# Designing an antibody Fv against an anti-sigma-B factor antagonist

The target is an anti-sigma-B factor antagonist from Planctomycetota, or possibly one domain of it: MLPSGMEIDINTGVATCKIDLPEVTHLEMQEMVDECMSLMRNDNIRNFVFDLEAVEFLASSCIGALVSFLQDIEHVKGKIAIANCKDNVSFLFKVTRLDSVFAIYDDVDDAIASF

The starting antibody Fv is: VH: QVQLQESGAELVRPGASVKLSCKASGYKYTYVIINWVKQRPGQGLEWIGNIELQTDKENYNQKFKDKATLTVDKSSNTAYIQLSSPTSEDSAVYYCTRRRKRQRYWGQGTTLTVSA VL: DIQLTQSPALMSASPGEKVTMTCSASSSVALRYWYQQKPRSSPKPWIYLASRLTSGVPARFSGSGSGTSYSLTISSMEAEDAATYYCQQGYQHPNTFGGGTKLELK

Predicted structure:
């Protein structure tokens, strides 16, 4: 749980993954994705919400890991939602066109409810 | 920043369909869910349902599924609740609400009065 | 459906008294919100995430609890605190509210 800098709360089959790092680069994102993959494989979790409230900076190098994880989750008919992005992180999703790939909510509970 | 502008008070006769509005602002690239809540005079709060503005995805409290219809106009960022065949039991204040950053924001409410 | 039962339905407190009211859930739930409502006004967000005060809420208020048992506490009652308080779980459908606790000034 703690080595990834991500706090995970599982409720009603949805994993809410709060990223508690102000800066997230490729290495941190890959560790977080690996932990989520373990939940998918070992605990049958199919629906994930990433809560980015604490994230001040998300490196563009993280995009590949997120997209790869989305593909793995879609293969098992799961879903991923993003919540609580700061404006600069929201802008990164917009310019990379990930706002058309991920549903991005202003609120983590709205993201959970979207499943 | 977050604003929910509800329509003004309504007085209707029984059976006359009524449609209340809630215009949402304070978002750019995100999906927004508008919830509707009913409160009869001197009584508690009841969740009617919600609707996602971007996708028209709706969820209803089963108690209200035959009474309320939730719709959206994406071009004006406005959610609507339509009440079919209103009776005096539908006289209430209707609130729209929305969440942002784990807080809930409320409109000022629209009072609906269904005359006898 | 998750039912939220608030207790007591009605209570009174004198200025300076500690006030505690409860919200019990029929199954384990992450309670999200407490609201304060005065007559002829919309509900005002008061506490979110069970324990965090909304901006502008006096520090004498606190929230606590987990699982099926939650509480709202006023450490020292003031006249302005007389109101009806509602709890809400707001992400499982149907969303549900407690029936309310009306707090009156003695």
């Amino acid at each position: 749980m703690l080595p990834s800098g991500m706090e995970i709360d599982i409720n009603t089959g949805v994993a809410t993954c709060k990223i508690d790092l102000p800066e997230v680069t490729h290495l941190e994102m890959q560790e977080m994705v690996d932990e989520c993959m373990s939940l998918m494989r070992n605990d049958n979790i199919r629906n994930f919400v990433f809560d980015l409230e604490a994230v001040e900076f998300l490196a563009s190098s993280c995009i590949g890991a997120l997209v790869s994880f989305l593909q793995d989750i879609e293969h098992v008919k799961g879903k991923i939602a993003i919540a609580n992005c700061k404006d600069n992180v929201s802008f990164l999703f917009k310019v990379t066109r990930l706002d058309s790939v991920f549903a991005i909510y202003d609120d983590v509970d709205d993201a959970i409810a979207s499943f | 920043q977050v604003q929910l502008q509800e329509s003004g008070a309504e007085l209707v006769r029984p059976g006359a369909s009524v449609k209340l509005s809630c215009k949402a602002s304070g978002y750019k690239y995100t999906y927004v869910i508008i919830n509707w809540v009913k409160q009869r005079p001197g009584q508690g709060l009841e969740w009617i349902g919600n609707i996602e503005l971007q996708t028209d995805k709706e969820n209803y409290n089963q108690k209200f599924k035959d009474k309320a219809t939730l719709t959206v106009d994406k071009s004006s960022n406005t959610a609507y609740i339509q009440l079919s065949s209103p009776t005096s039991e539908d006289s209430a204040v209707y609130y729209c609400t929305r969440r942002r950053k784990r807080q809930r924001y409320w409109g000022q409410g629209t009072t609906l009065t269904v005359s006898a | 459906d998750i039912q939220l039962t608030q207790s007591p339905a009605l209570m009174s407190a004198s200025p300076g008294e500690k006030v505690t009211m409860t919200c019990s859930a029929s199954s384990s739930v992450a309670l999200r919100y407490w609201y304060q409502q005065k007559p002829r006004s919309s509900p005002k967000p008061w506490i979110y995430l069970a324990s965090r005060l909304t901006s502008g809420v006096p520090a004498r208020f606190s929230g606590s609890g987990s699982g099926t048992s939650y509480s709202l506490t006023i450490s020292s009652m003031e006249a302005e605190d007389a109101a009806t308080y509602y709890c809400q779980q707001g992400y499982q459908h149907p969303n549900t509210f407690g029936g309310g606790t009306k707090l009156e000034l003695k």

The site combines an acidic stretch (Asp106, Asp107, Asp109, Asp110), the loop before it (Ala103 to Tyr105) and a helix bearing Asp87, Ser90, Phe91 and Lys94. Target residues have no prefix, while H: and L: mark the antibody's heavy and light chains, each numbered sequentially. All structures and rankings here are computed predictions, and none comes from an assay. Each mutant is built on and compared with the working design, the best so far.

1. H:G26S/H:R102K ranks lower than the starting design. H:Arg102, in CDR-H3, normally forms a salt bridge with Asp51 and rests against Val108, whereas H:Gly26 only grazes Asp106. The mutant cannot be placed reliably on the target, so its contacts offer no explanation.

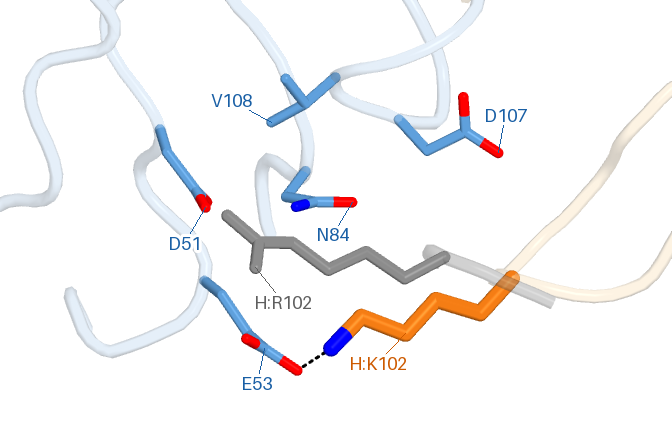
H:R102K near Asp51, Asp107 and Val108, with the old side chain gray, the new one orange and target residues blue. Here and below, any dashes link polar atoms that lie close in one sampled model; the text goes by what most predictions agree on, which may be fewer bonds.

2. H:Y29F/H:I33V ranks higher and becomes the working design. Both mutations trim CDR-H1 side chains. H:Phe29 keeps Lys94 but leaves Ser90, and H:Val33 keeps Asp110 but leaves Tyr105. Between them, H:Tyr31 gains a backbone hydrogen bond with Asp106, although H:Arg100 loses its salt bridge there. The trimmed loop may settle better against the target's backbone.

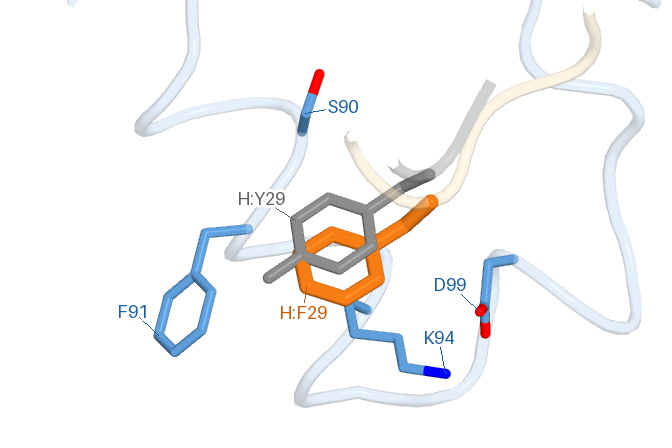
H:Y29F beside Ser90, Phe91, Lys94 and Asp99.

3. H:V33Y/L:Y91G ranks far lower, with no dependable pose. Tyrosine may be too bulky for the place where H:Val33 meets Asp110. However, CDR-L3 also loses a ring that, while only brushing Ala113, could support the loop's shape.

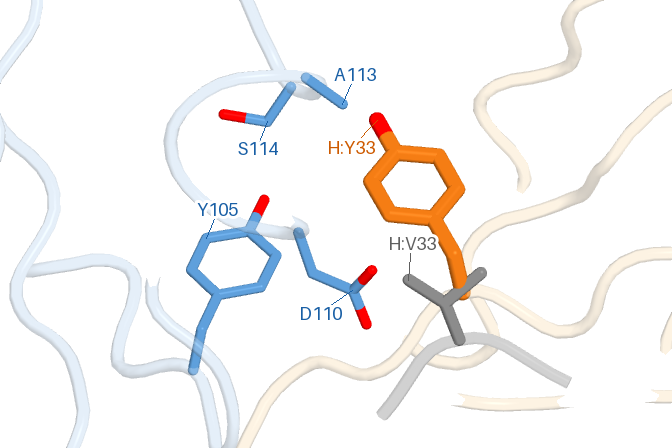
H:V33Y with Tyr105, Asp110, Ala113 and Ser114.

4. H:V33R/H:R100M also ranks far lower, and its position on the target is uncertain. A long side chain again replaces the compact valine, and neutral methionine cannot reproduce the salt bridge from H:Arg100 to Asp87. Either change could be responsible.

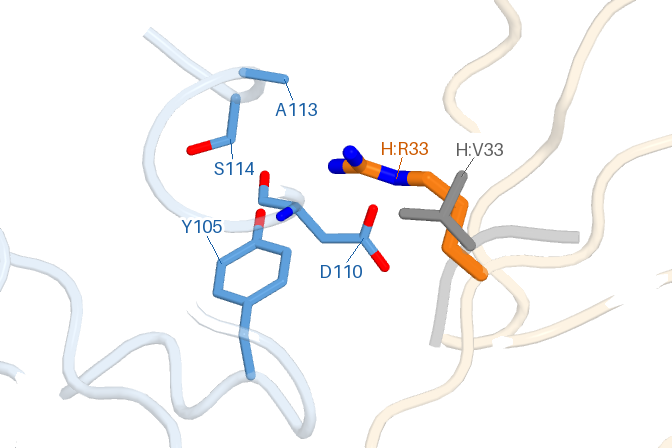
H:V33R laid onto the working design's pose, near Tyr105 and Asp110.

5. With H:Y31F/H:R99K, the design ranks far lower. In the working design, H:Tyr31 lies along Ala103 to Tyr105, and H:Arg99 pairs with Asp107 and Asp110. Both swaps look conservative, yet no trustworthy pose emerges to show what they disturb.

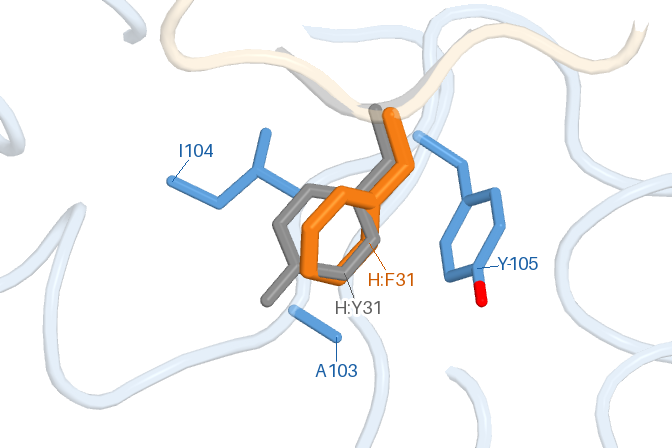
H:Y31F beside Ala103, Ile104 and Tyr105.

6. H:R99K/L:R32Y ranks lower. H:Lys99 keeps the salt bridge to Asp107 but trades Asp110 for Asp109 and packs less widely. Neither residue at L:32 holds a steady contact here, which suggests that the cost lies at H:99, perhaps in letting go of Asp110.

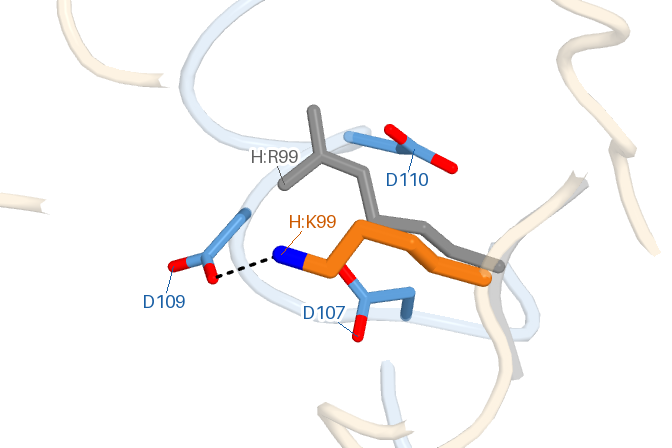
H:R99K among Asp107, Asp109 and Asp110.

7. H:Y31F/H:R99N ranks lower as well. H:Phe31 preserves the tyrosine's packing and backbone bonds. H:Asn99 still touches Asp107 and Asp110, but a hydrogen bond to Asp110 replaces the arginine's salt bridges. New light-chain contacts with Asp107 and Asp109 do not rescue the pair.

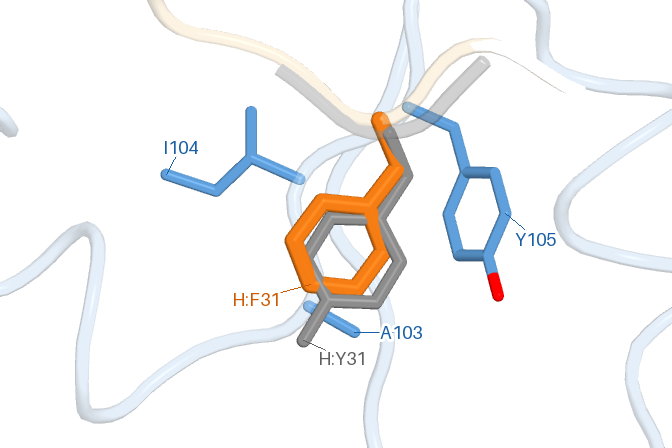
H:Y31F against the Ala103 to Tyr105 segment.

8. H:Y31I/H:R99N ranks higher, and both mutations are carried forward. It differs from the previous mutant only at H:31, so isoleucine is preferred to phenylalanine in this setting. Their direct contacts are the same and do not explain why. The effect may be indirect, since H:Phe29 now reaches Phe91 and H:Arg102 gains a salt bridge with Glu53, though it also nears the like-charged Lys18.

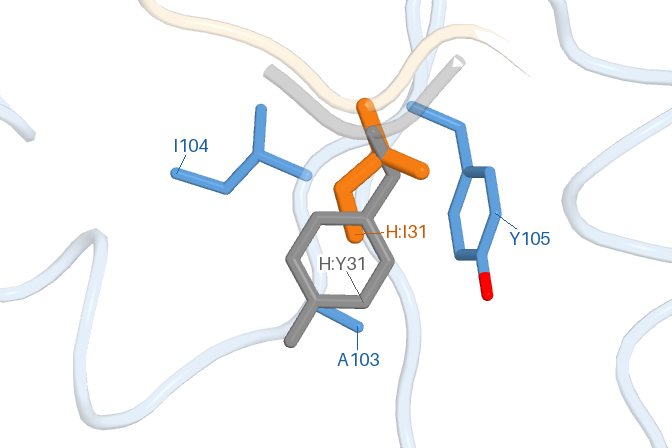
H:Y31I beside Ala103, Ile104 and Tyr105.

9. H:T30S leaves the ranking about level and is not kept. Threonine touches Ile104 and hydrogen-bonds to Asp106, whereas serine lies against Tyr105 and Asp106. With H:Phe29 also picking up Ser90, the gains and losses appear to cancel.

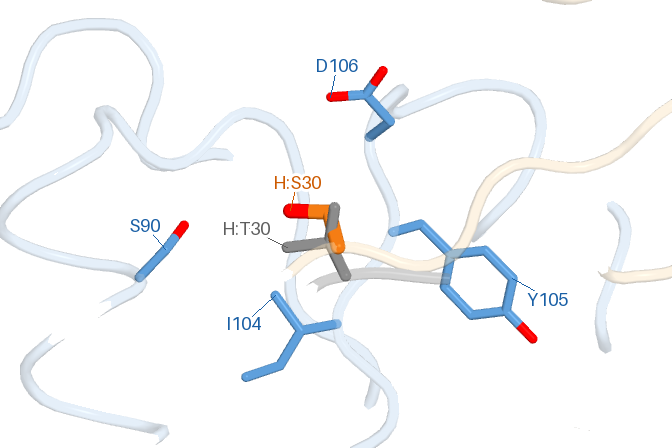
H:T30S with Ser90, Ile104, Tyr105 and Asp106.

10. H:K101R alone ranks higher and joins the working design. The lysine hydrogen-bonds to the backbone of Cys85. Arginine bonds to that of Asn84 instead, lies against Asn84 and Lys86, and pairs its own backbone with Asp106. Its broad guanidinium group probably fits this loop well enough to offset the nearby positive charge of Lys86. H:Arg102 also ceases to sit close to Lys18.

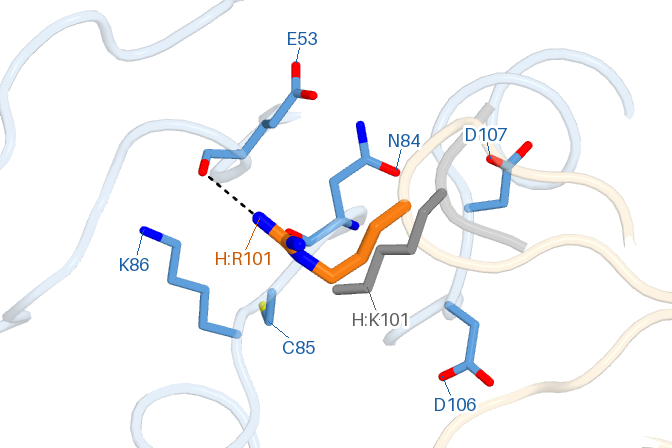
H:K101R near Asn84, Cys85, Lys86 and Asp106.

11. H:F29M/H:R98F ranks far lower. Methionine retains the helix contacts of H:Phe29, but H:Phe98 finds no steady partner where arginine had a salt bridge with Asp106. Nearby, H:Asn99 loses Asp110 and H:Arg101 loses its bond to Asn84. This points toward H:98 as the main cost, though the mutations are not tested separately.

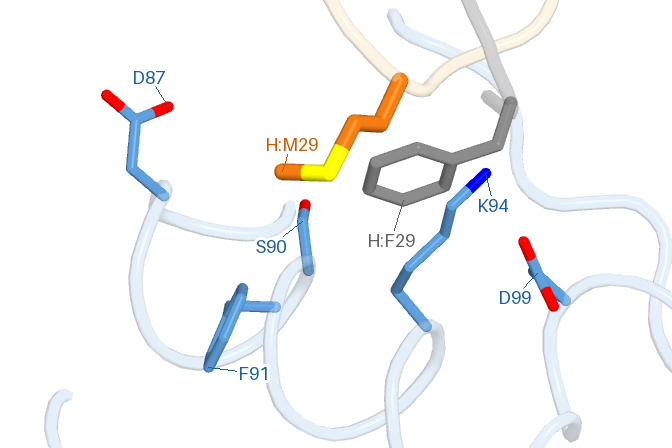
H:F29M facing Ser90, Phe91 and Lys94.

12. H:I31R/H:R100K ranks higher, giving a new working design. H:Arg31 packs along Ala103 to Tyr105 and makes the same backbone bonds as isoleucine, while H:Lys100 retains the Asp87 salt bridge and the Asp106 contact. The contacts do not explain the gain, although extra positive charge near an acidic surface is a plausible contributor.

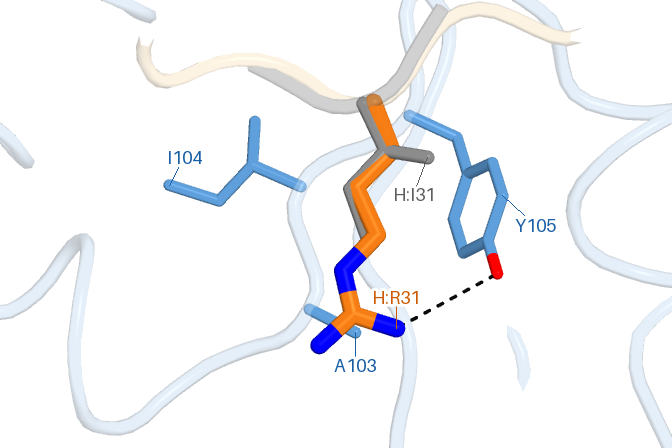
H:I31R alongside Ala103, Ile104 and Tyr105.

13. The single mutation H:K100Y ranks far lower. Tyrosine still touches Asp106 but cannot form the salt bridge to Asp87. The disturbance reaches CDR-H1, where H:Tyr27 loses Asp87 and H:Arg31 loses its Ile104 packing and its backbone bond with Asp106. A flexible, positive side chain at H:100 seems to help seat both loops.

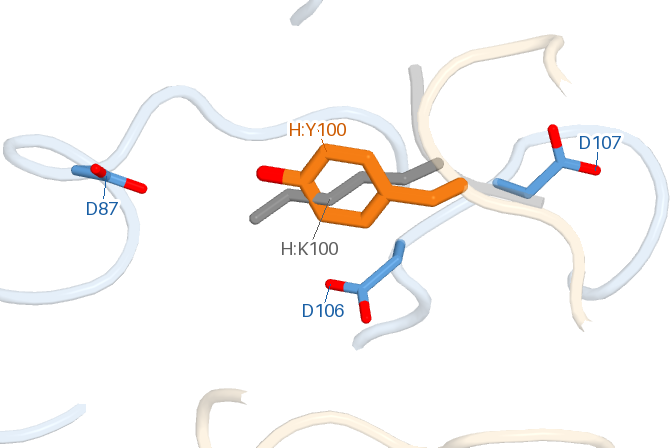
H:K100Y with Asp87, Asp106 and Asp107.

14. H:Y27V/L:R32Y ranks about the same, so the working design stands. Valine gives up the tyrosine's packing against the helix, and L:Tyr32 replaces a salt bridge to Asp109 with a hydrogen bond and packing. H:Lys28 takes over Asp87 from H:Lys100, which may cushion the losses.

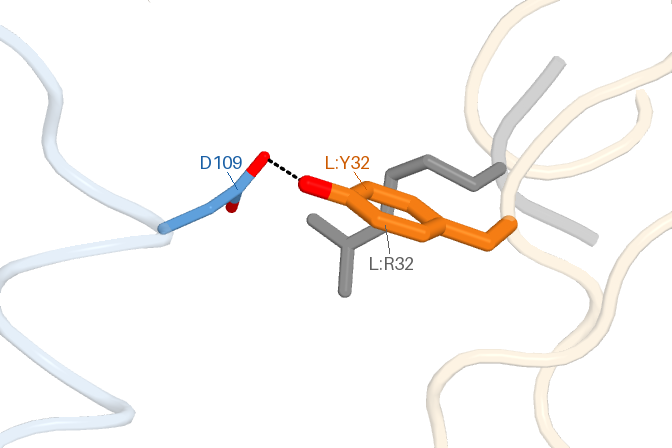
L:R32Y next to Asp109.

15. H:F29Y/H:T30R ranks far lower. H:Tyr29 exchanges Asp99 for Phe91. H:Arg30 replaces the threonine's hydrogen bond with salt bridges to Asp87 and Asp106, and also reaches Cys85 and Ser90. Meanwhile H:Tyr27 and H:Lys100 both lose Asp87, so the arginine may be displacing existing partners. Added contacts need not improve a design.

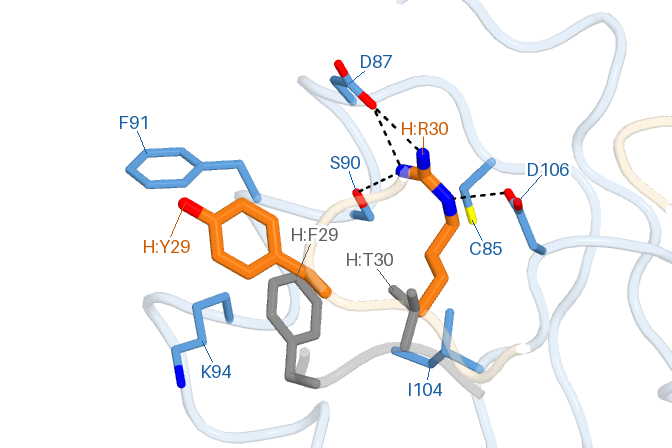
H:F29Y/H:T30R among Asp87, Ser90, Phe91, Lys94 and Asp106.

16. H:E52D/L:Q92S likewise ranks far lower. H:Glu52, in CDR-H2, packs against Tyr105 and hydrogen-bonds to it, whereas aspartate, one methylene shorter, scarcely reaches it. The salt bridge from H:Lys100 to Asp87 also disappears. L:92 has no stable contact before or after, making the shortened acid the likelier cause.

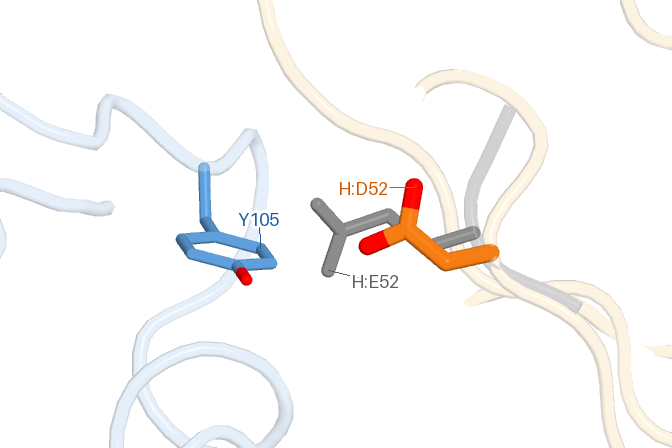
H:E52D beside Tyr105.

17. H:E52D/L:R32F ranks lower. Again H:Asp52 falls short of bonding to Tyr105, and H:Lys100 loses Asp87. Asp109 also loses its bonds to L:Arg32 and L:Tyr48. New salt bridges from H:Arg104 to Asp107 and Asp109 may soften the drop, but the repeated result suggests that glutamate's length matters.

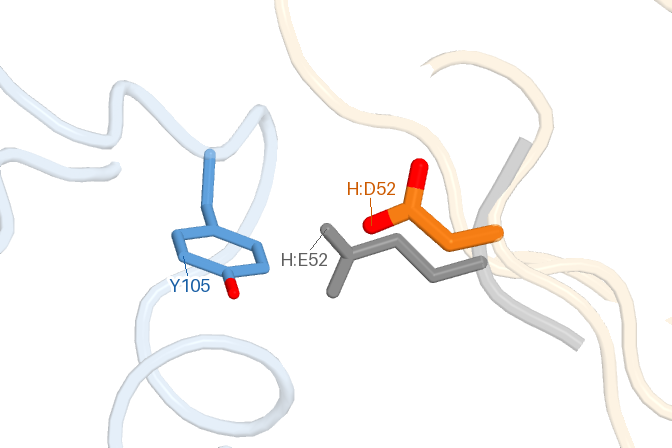
H:E52D and the target's Tyr105.

18. H:F29Y by itself ranks lower. The ring keeps Lys94 but trades Ser90 and Asp99 for Phe91, and L:Tyr48 loses its hydrogen bond to Asp109. Only a hydroxyl has been added, so this spot seems to prefer a nonpolar ring. That agrees with mutant 2 and suggests that H:T30R adds to the steeper fall of mutant 15.

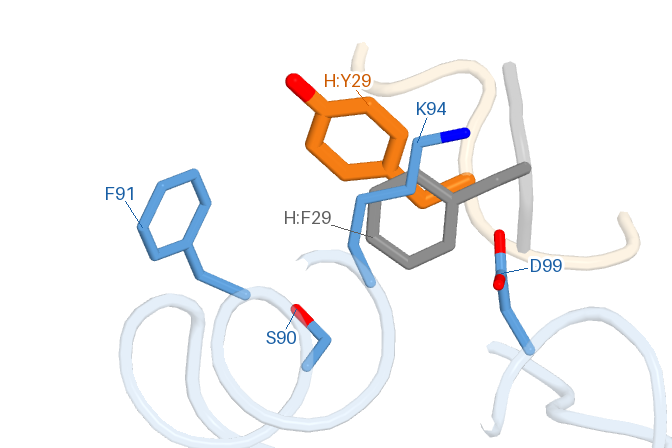
H:F29Y beside Ser90, Phe91, Lys94 and Asp99.

The best design overall is mutant 12, which carries H:Y29F/H:Y31R/H:I33V/H:R99N/H:R100K/H:K101R. It ranks far higher than the start, and its interface is predicted with confidence.

Its sequence is: VH: QVQLQESGAELVRPGASVKLSCKASGYKFTRVVINWVKQRPGQGLEWIGNIELQTDKENYNQKFKDKATLTVDKSSNTAYIQLSSPTSEDSAVYYCTRNKRRQRYWGQGTTLTVSA VL: DIQLTQSPALMSASPGEKVTMTCSASSSVALRYWYQQKPRSSPKPWIYLASRLTSGVPARFSGSGSGTSYSLTISSMEAEDAATYYCQQGYQHPNTFGGGTKLELK

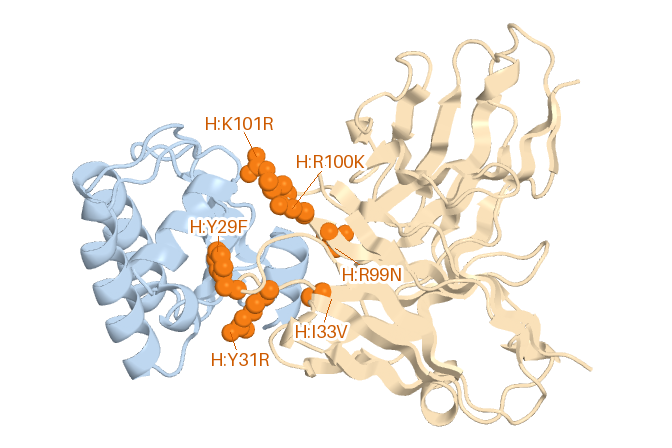
The whole final complex, with the target pale blue, the binder pale orange and side chains that differ from the start as orange spheres.

Against this target, the predictions favor a positive CDR-H3 matched to particular acids: H:Arg98 to Asp106, lysine or arginine at H:100 to Asp87, and H:Arg102 to Asp51 and Glu53. Arginine is preferred to lysine at H:101, beside Asn84. Charge is not needed everywhere, since neutral H:Asn99 serves at Asp110 when H:31 is isoleucine or arginine.

In CDR-H1, they favor phenylalanine at H:29 against the helix, threonine or serine at H:30, and compact valine at H:33. H:31 pairs with Ile104 and Asp106 through its backbone, and the highest-ranked designs have a nonaromatic side chain there. In CDR-H2, glutamate at H:52 has the reach for Tyr105. H:27 and L:32 appear more tolerant.

The clearest things to avoid are tyrosine at H:29 or H:100, each tested alone. Paired mutations also argue, less directly, against bulky residues at H:30 or H:33, a shorter acid at H:52, lysine at H:99 or H:102, and removing the charge at H:98.